# Antibody variants against a HicB family protein

The target was a HicB family protein from the Parcubacteria group.

Target sequence: MMYNFATIITKEGRWYVARAVELGVVSQGRNVKDAKENLREAVELFLEDNPRWKKMAPRHVPLITTLKLQRV

Starting Fv (chains H: and L:, each numbered sequentially; target residues carry no prefix): VH: EVQLQQPGPVLVKPGASVRMSCKASGYTLDYSTYNWVKQSHGKSLEWIGIIGELIGLTKYNQKFKGKATLTVDTSSSTAYMELNSLTSEDSAVYYCTRYEFDIFTLIPYSYWGQGTSVTVSS VL: DVVLTQTPLSLPVNIGDQASISCKSTKSHPKYDKLIVRDWYLQKPGQSPQLLIYLLSNRASGVPDRFSGSGSGTDFTLKISRVEAEDLGVYYCFQSPLSNTFGSGTKLEIK

The predicted pose of the binder on its target:
């Protein structure tokens, strides 16, 4: 079963910062892939103490994306 | 601006429980967490635990597991902490703090309540 | 059990001085150091704590540029380039999210 947590990744100087905004967990990496992987590890460790987290984790998270407009 | 309203001083007897609120007002963001922090007189800050507003997931400092219970009511933007089996060691100021991350400006905000003073006396 | 030790515990200064506050973790966690973030808070007399620095070196909204944070490994530092009266109070370092620990505190006060 797959569990989803909303994640925001920003570039802050030389680092990419990844935030699991629903949990208040933050990690960083040298690129997006590493920041996301480090965040995954941090979230897993954060959740170790909560044995019921799987019942509480959201099944759906919001999608935020960009809309590109073209001149017509 | 977000403001956090906590109740005023509370005097309780040993062995009792206390439940304190933290009401957020103003323009609040949807992705937020509440943390609770204890400050005993003349001592450092102690982190009690965190709760996510939307999904209610908690993490506690091991010292406070079984002592503190965190809940949140998203519809009223209010977080709660209950402390049980109170002793004189629980006498302290208890702060709530709300962390918000603005997904559009990419700016984090940390708001703190004024604290609730809890005094446990026989 | 992670402990954050701040030095000095008391830092008397004159207005206009440079101040430096050190925070040291008792554990290094090399595999997980990238999973930990470090912040600084100020508690002015009679007030609630307020965030100064987040993610080691970023100033929170409204924090003057005389405040800076740095560090590596188990050690991190807050510097104030020119102390002003409004900077007086107790400074706390903080480490999260895996250990969620405040430092012992450093009182910045007038000499």
């Amino acid at each position: 079963m797959m569990y989803n947590f909303a994640t925001i990744i920003t570039k802050e100087g030389r680092w990419y910062v990844a935030r699991a905004v629903e949990l208040g967990v933050v990690s960083q990496g040298r690129n997006v892939k590493d920041a996301k992987e480090n965040l995954r590890e941090a979230v897993e460790l954060f959740l170790e103490d909560n044995p019921r987290w799987k019942k509480m984790a959201p099944r759906h998270v919001p999608l935020i994306t960009t809309l590109k407009l073209q001149r017509v | 601006e977000v403001q956090l309203q906590q109740p005023g001083p509370v005097l309780v007897k040993p062995g009792a429980s206390v439940r304190m609120s933290c009401k957020a007002s103003g323009y609040t963001l949807d992705y937020s967490t509440y943390n609770w922090v204890k400050q005993s007189h003349g001592k450092s800050l102690e982190w009690i635990g965190i709760i996510g507003e939307l999904i209610g997931l908690t993490k506690y400092n091991q010292k406070f597991k079984g002592k503190a219970t965190l809940t949140v009511d998203t519809s009223s933007s209010t977080a709660y902490m209950e402390l049980n089996s109170l002793t004189s060691e629980d006498s302290a100021v208890y702060y709530c703090t709300r962390y918000e991350f603005d997904i559009f400006t990419l700016i984090p905000y940390s708001y703190w309540g004024q604290g609730t003073s809890v005094t446990v006396s026989s | 059990d992670v402990v954050l030790t701040q030095t000095p515990l008391s830092l008397p200064v004159n207005i206009g001085d440079q101040a430096s506050i050190s925070c040291k973790s008792t554990k290094s966690h090399p595999k997980y150091d990238k999973l930990i973030v470090r912040d600084w808070y100020l508690q002015k007399p009679g007030q609630s704590p307020q965030l100064l620095i987040y993610l080691l070196s970023n100033r929170a909204s409204g924090v003057p540029d005389r405040f800076s944070g740095s560090g590596s490994g188990t050690d991190f530092t807050l510097k104030i380039s020119r102390v002003e009266a409004e900077d007086l109070g107790v400074y706390y370092c903080f480490q999260s999210p895996l250990s969620n620990t405040f430092g012992s505190g450093t009182k910045l006060e007038i000499k």

All structures and changes in binding were computed, not measured.

## H:G52I + H:F101W + L:Y32E

H:G52 grazed E22, H:F101 lay against I8 and R19, and L:Y32 rested on L45. Together, these swaps were predicted to leave binding about unchanged, so the start remained the parent. H:I52 reached L23 and F46, H:W101 traded I8 for G24, and L:E32 had no lasting contact. Gains and losses may have cancelled.

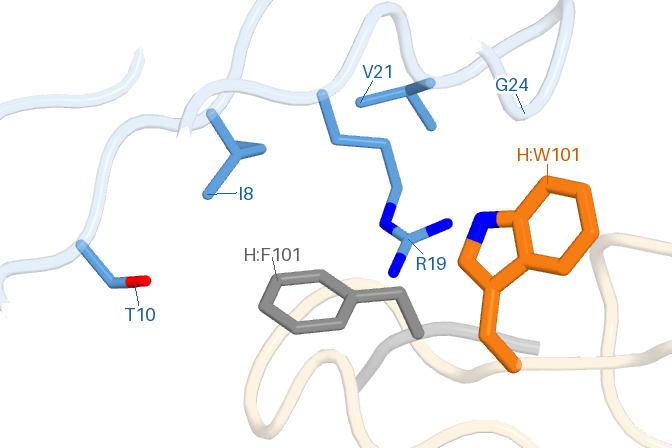
H:F101W near I8, R19 and G24, with the old side chain gray, the new one orange and target residues blue. Here and below, any dashes link polar atoms that lie close in one sampled model; the text goes by what most predictions agree on, which may be fewer bonds.

## H:Y31F + H:L57R

H:Y31 touched V21 and E22, while H:L57 sat among F5, L23, W53 and M56. The modelled variant associated less readily than the parent and was dropped. It could not be placed reliably, so any reason is tentative, but arginine's charge probably suited that hydrophobic patch poorly.

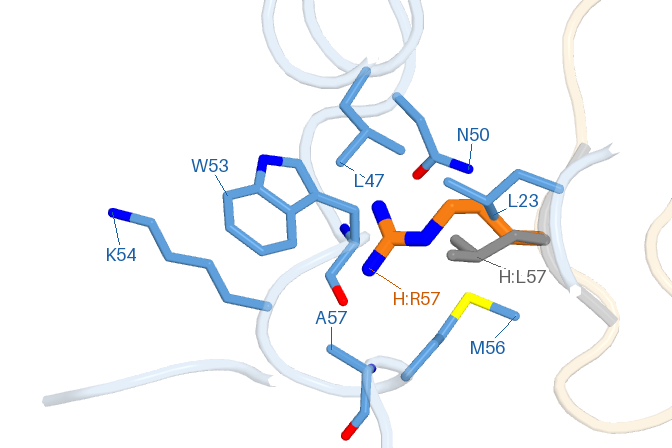
H:L57R laid onto the parent's pose, near L23, W53 and M56.

## H:P108D + L:K34R

H:P108 had no stable contact, and L:K34 leaned on and hydrogen-bonded to N38. Predicted affinity stood far above the parent's, and this variant became the parent. H:D108 formed a salt bridge with R19, while L:R34 kept N38 and bridged to E41. Two new complementary charge pairs likely explained the gain, though neither was tested alone.

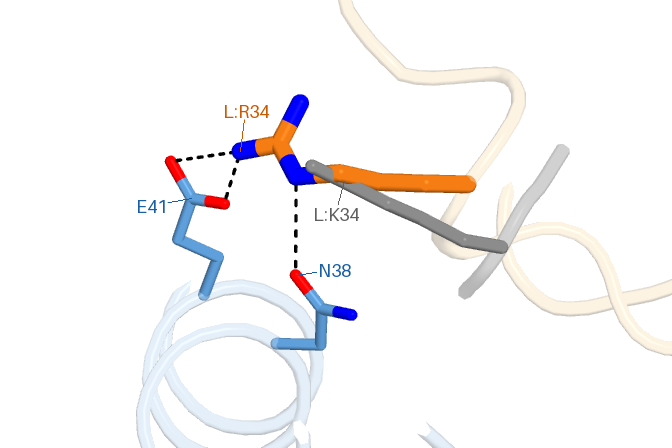
L:K34R beside N38 and E41.

## H:I50V + H:L57I + L:Y54K

H:I50 touched F46, H:L57 occupied its hydrophobic patch, and framework residue L:Y54 hydrogen-bonded to E12. The swaps made little difference to predicted binding and were not kept. Both aliphatic replacements preserved their contacts. L:K54 only brushed V26, but L:N58 took over bonding to E12, perhaps compensating.

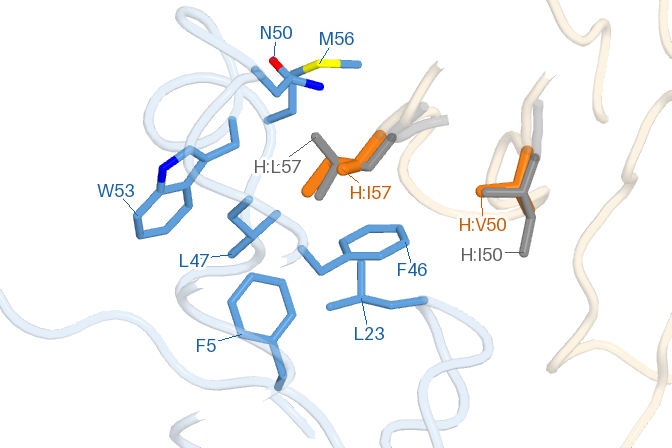
H:L57I and H:I50V near F5, L23, F46 and W53.

## H:T33V + H:K59Y + L:L35R

H:T33 touched L23, H:K59 lay on F46 and paired with D49, and L:L35 rested against N38 and E41. The variant was expected to associate less readily, and the parent stayed. H:V33 added G24, but H:Y59 lost the salt bridge. L:R35 paired with E41 while L:R34 lost N38, suggesting that the neighbouring arginines competed.

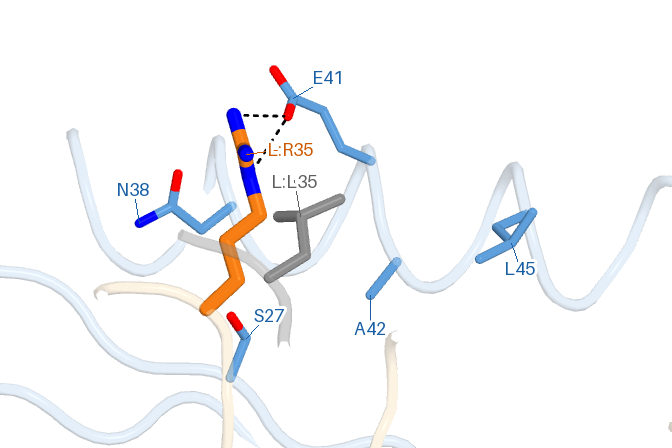
L:L35R near N38, E41 and L45.

## H:I103F + L:R34D + L:Y54L

H:I103 touched I8, L:R34 held N38 and E41, and L:Y54 bonded to E12. Computed affinity fell below the parent's, and the variant was discarded. H:F103 added I64, but L:D34 shifted to W15 and L:L54 lost its hold. Reversing the charge beside acidic E41 was a likely cost.

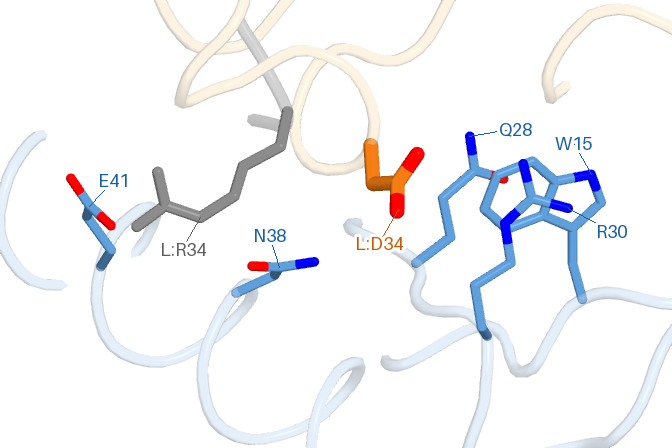
L:R34D near W15, N38 and E41.

## H:G52A + L:V37L

H:G52 and L:V37 made only glancing contact with E22 and V26, respectively. This pair improved predicted binding and was carried forward. H:A52 settled against L23, and L:L37 against V26. Each added a single carbon, plausibly filling small gaps beside hydrophobic residues, although H:I55 and H:L57 slipped off F5.

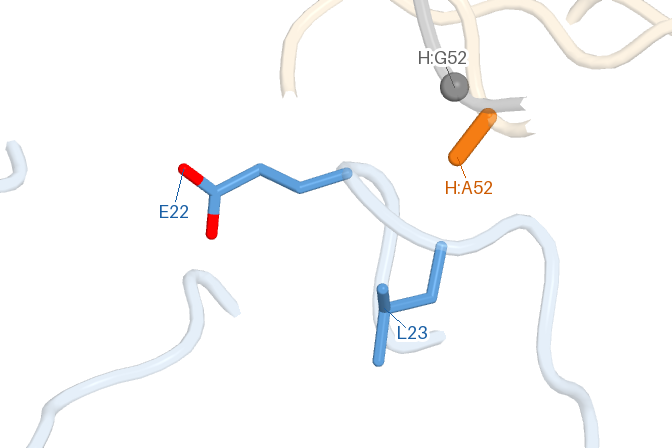
H:G52A beside E22 and L23.

## H:I103Y + L:Y32T + L:N58H

H:I103 rested on I8, L:Y32 covered L45, and L:N58 hydrogen-bonded to E12. The modelled variant associated far less readily, so the parent stayed. H:Y103 added I64, L:T32 lost L45, and L:H58 touched E12 without the bond. H:L57 also left L23. The losses probably added up, since giving up L:Y32's contact had been tolerated in an earlier combination.

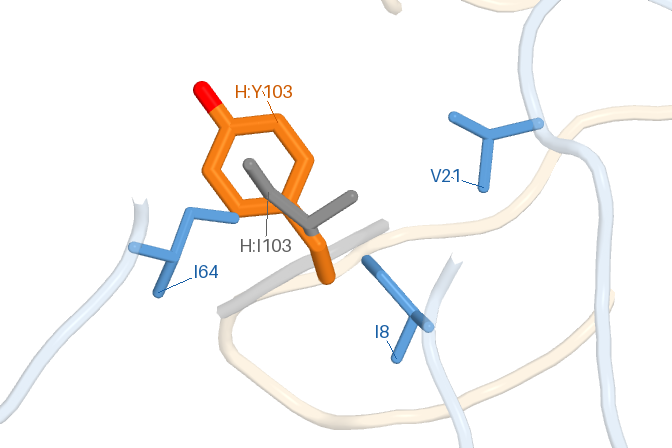
H:I103Y near I8, V21 and I64.

## H:L54I + L:Y32D

H:L54 lay against R59, and L:Y32 against L45. Predicted affinity stood below the parent's, and neither swap was kept. H:I54 hardly reached R59, and L:D32 made no lasting contact. CDR-L1 appeared to rearrange: L:K31 paired with E41, while L:R34 lost its bonds to N38 and E41, which may have been the larger cost.

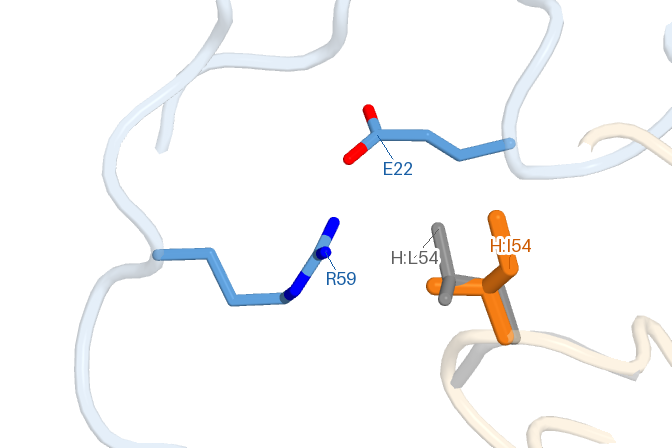
H:L54I near E22 and R59.

## H:I103V + L:L35H + L:Y54K

H:I103 touched I8, L:L35 touched N38 and E41, and L:Y54 now only skimmed E12 and R19. These swaps weakened predicted binding and were set aside. H:V103 kept I8, L:H35 added hydrogen bonds to E41 and the N38 backbone, and L:K54 had no stable partner. The contacts did not explain the decline.

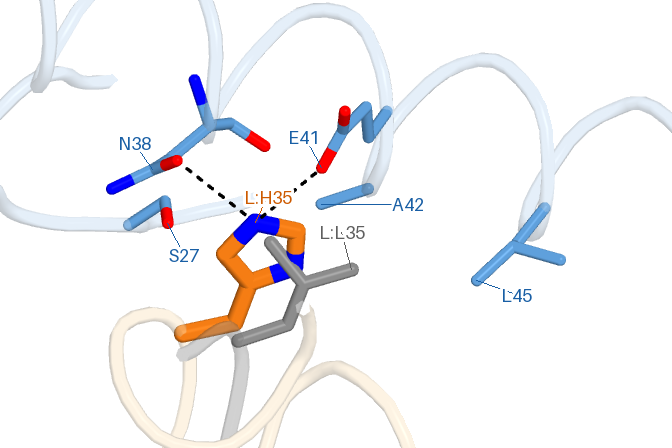
L:L35H near N38, E41 and A42.

## H:S32A + H:Y99T

H:S32 had no regular contact, and H:Y99 just brushed R19, G24 and V26. The variant was predicted to associate about as readily as the parent, which was retained. Neither replacement engaged the target, suggesting that these side chains contributed little.

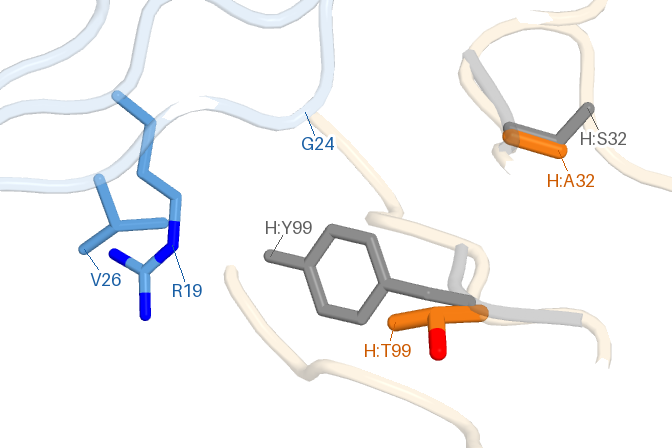
H:Y99T and H:S32A, with R19, G24 and V26.

## L:R34N + L:L35I

L:R34 bonded to N38 and E41, and L:L35 lay against both. Computed affinity dropped far below the parent's, and the variant was abandoned. L:I35 kept its partners and added L45, but L:N34 only grazed S27, Q28 and N38. Shorter and neutral, asparagine could not replace the salt bridge, the likeliest cause. L:N58 also lost E12.

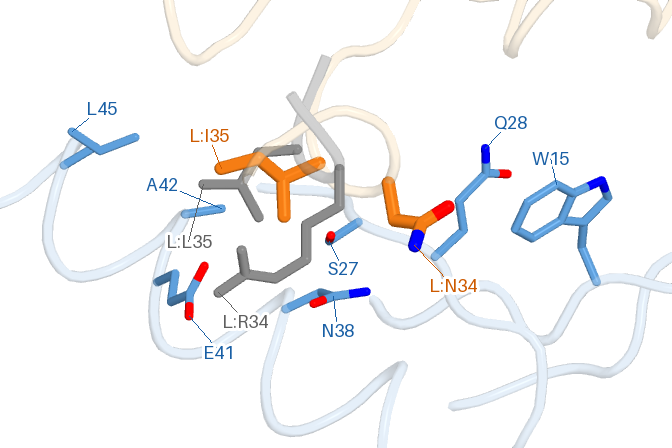
L:L35I and L:R34N near Q28, N38, E41 and L45.

## H:I55L + L:N58K + L:L98V

H:I55 touched E22, L23 and M56, L:N58 hydrogen-bonded to E12, and L:L98 skimmed L45. The combination strengthened predicted binding and became the parent. H:L55 traded L23 for F5 and made a backbone hydrogen bond to R52. L:K58 formed a salt bridge with E12 despite positive R19 nearby, while L:V98 remained marginal. Either of the first two swaps could have driven the gain.

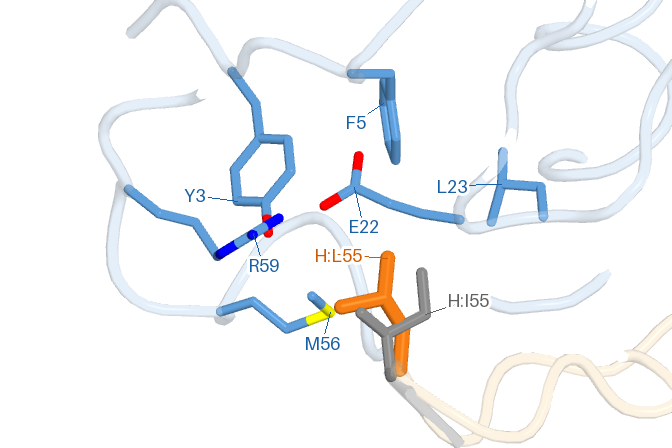
H:I55L near F5, E22, L23 and M56.

## H:T33F + H:L57F

H:T33 lightly touched L23 and G24, and H:L57 sat against L23, W53 and M56. The modelled variant associated less readily and was dropped. H:F33 pressed on E22, L23 and G24, and H:F57 added F46, L47, N50 and R52. However, H:I50 lost F46, and H:L55 lost F5 and M56, so the rings probably crowded their neighbours.

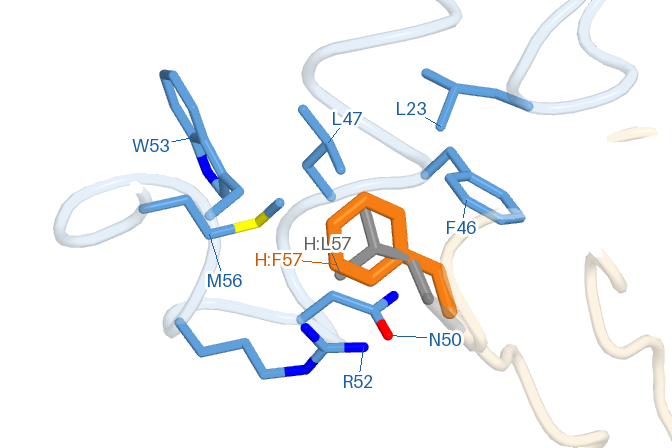
H:L57F among L23, F46, W53 and M56.

## H:L57T + H:K59R

H:L57 touched L23, W53 and M56. H:K59 lay on F46, bonded to the L45 backbone and paired with E48 and D49. Predicted affinity stood below the parent's, so the parent stayed. H:T57 moved from W53 and M56 toward F46, L47 and N50, and H:R59 lost both salt bridges despite keeping the charge. Either loss may have mattered.

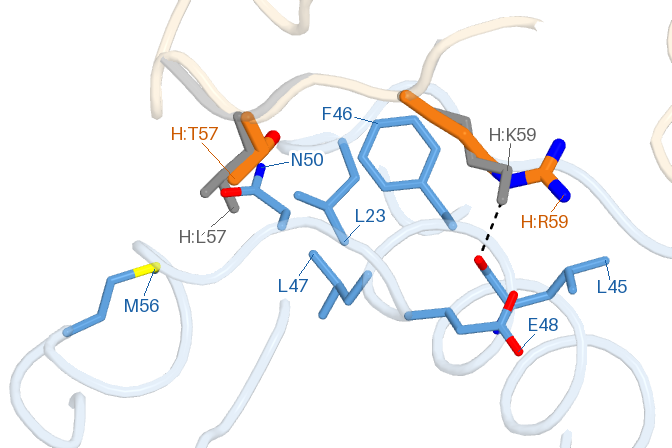
H:L57T and H:K59R near L23, F46, E48 and M56.

## H:A52Y + H:F101I + H:I103W

H:A52 touched L23, H:F101 lay across I8, R19 and V21, and H:I103 rested on I8. These swaps greatly weakened predicted binding and were not adopted. No reliable binding geometry emerged. Tyrosine may have overfilled a space that had tolerated isoleucine, but the CDR-H3 swaps could equally have been responsible.

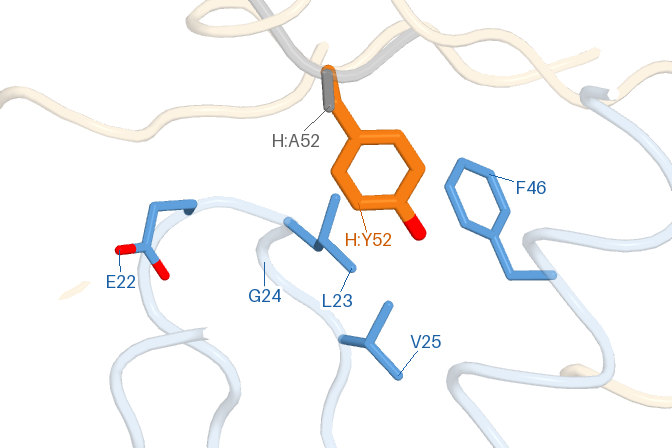
H:A52Y near E22, L23 and F46.

## The resulting design

The best design was the H:I55L + L:N58K + L:L98V variant, which also carried H:P108D, L:K34R, H:G52A and L:V37L. Its predicted binding was far better than the start's, and its interface was modelled with confidence.

Final sequence: VH: EVQLQQPGPVLVKPGASVRMSCKASGYTLDYSTYNWVKQSHGKSLEWIGIIAELLGLTKYNQKFKGKATLTVDTSSSTAYMELNSLTSEDSAVYYCTRYEFDIFTLIDYSYWGQGTSVTVSS VL: DVVLTQTPLSLPVNIGDQASISCKSTKSHPKYDRLILRDWYLQKPGQSPQLLIYLLSKRASGVPDRFSGSGSGTDFTLKISRVEAEDLGVYYCFQSPVSNTFGSGTKLEIK

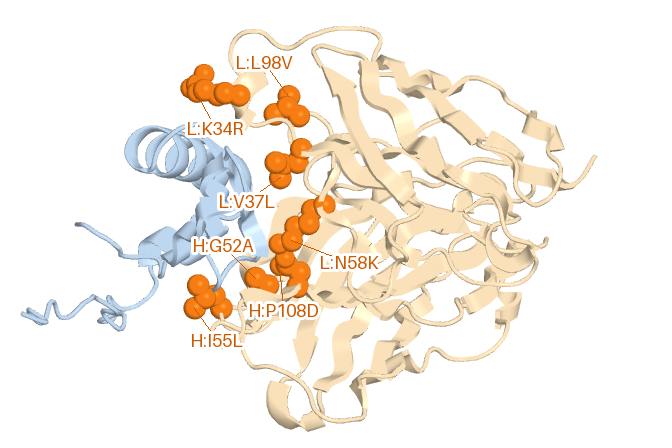
The whole final complex, with the target pale blue, the binder pale orange and the side chains that differ from the start as orange spheres.

## What the predictions favored

The predictions favored complementary charges: arginine at L:34 for N38 and E41, aspartate at H:108 for R19, lysine at L:58 for E12, and lysine at H:59 for E48 and D49.

Hydrophobic contacts favored moderate aliphatic side chains: alanine at H:52 against L23, leucine at H:55 against F5 and M56, leucine or isoleucine at H:57 against L23, W53 and M56, and leucine at L:37 against V26. The best design also retained H:I50 on F46, H:F101 and H:I103 on I8, and L:L35 on N38 and E41.

Variants fared worse when they removed the positive charge at L:34, replaced H:K59, L:L35 or H:I103, put arginine or threonine at H:57, or introduced aromatic rings at H:33, H:52 or H:57. Extra contacts alone often failed to raise predicted affinity. Because swaps always came in groups, each single-position preference remained an inference.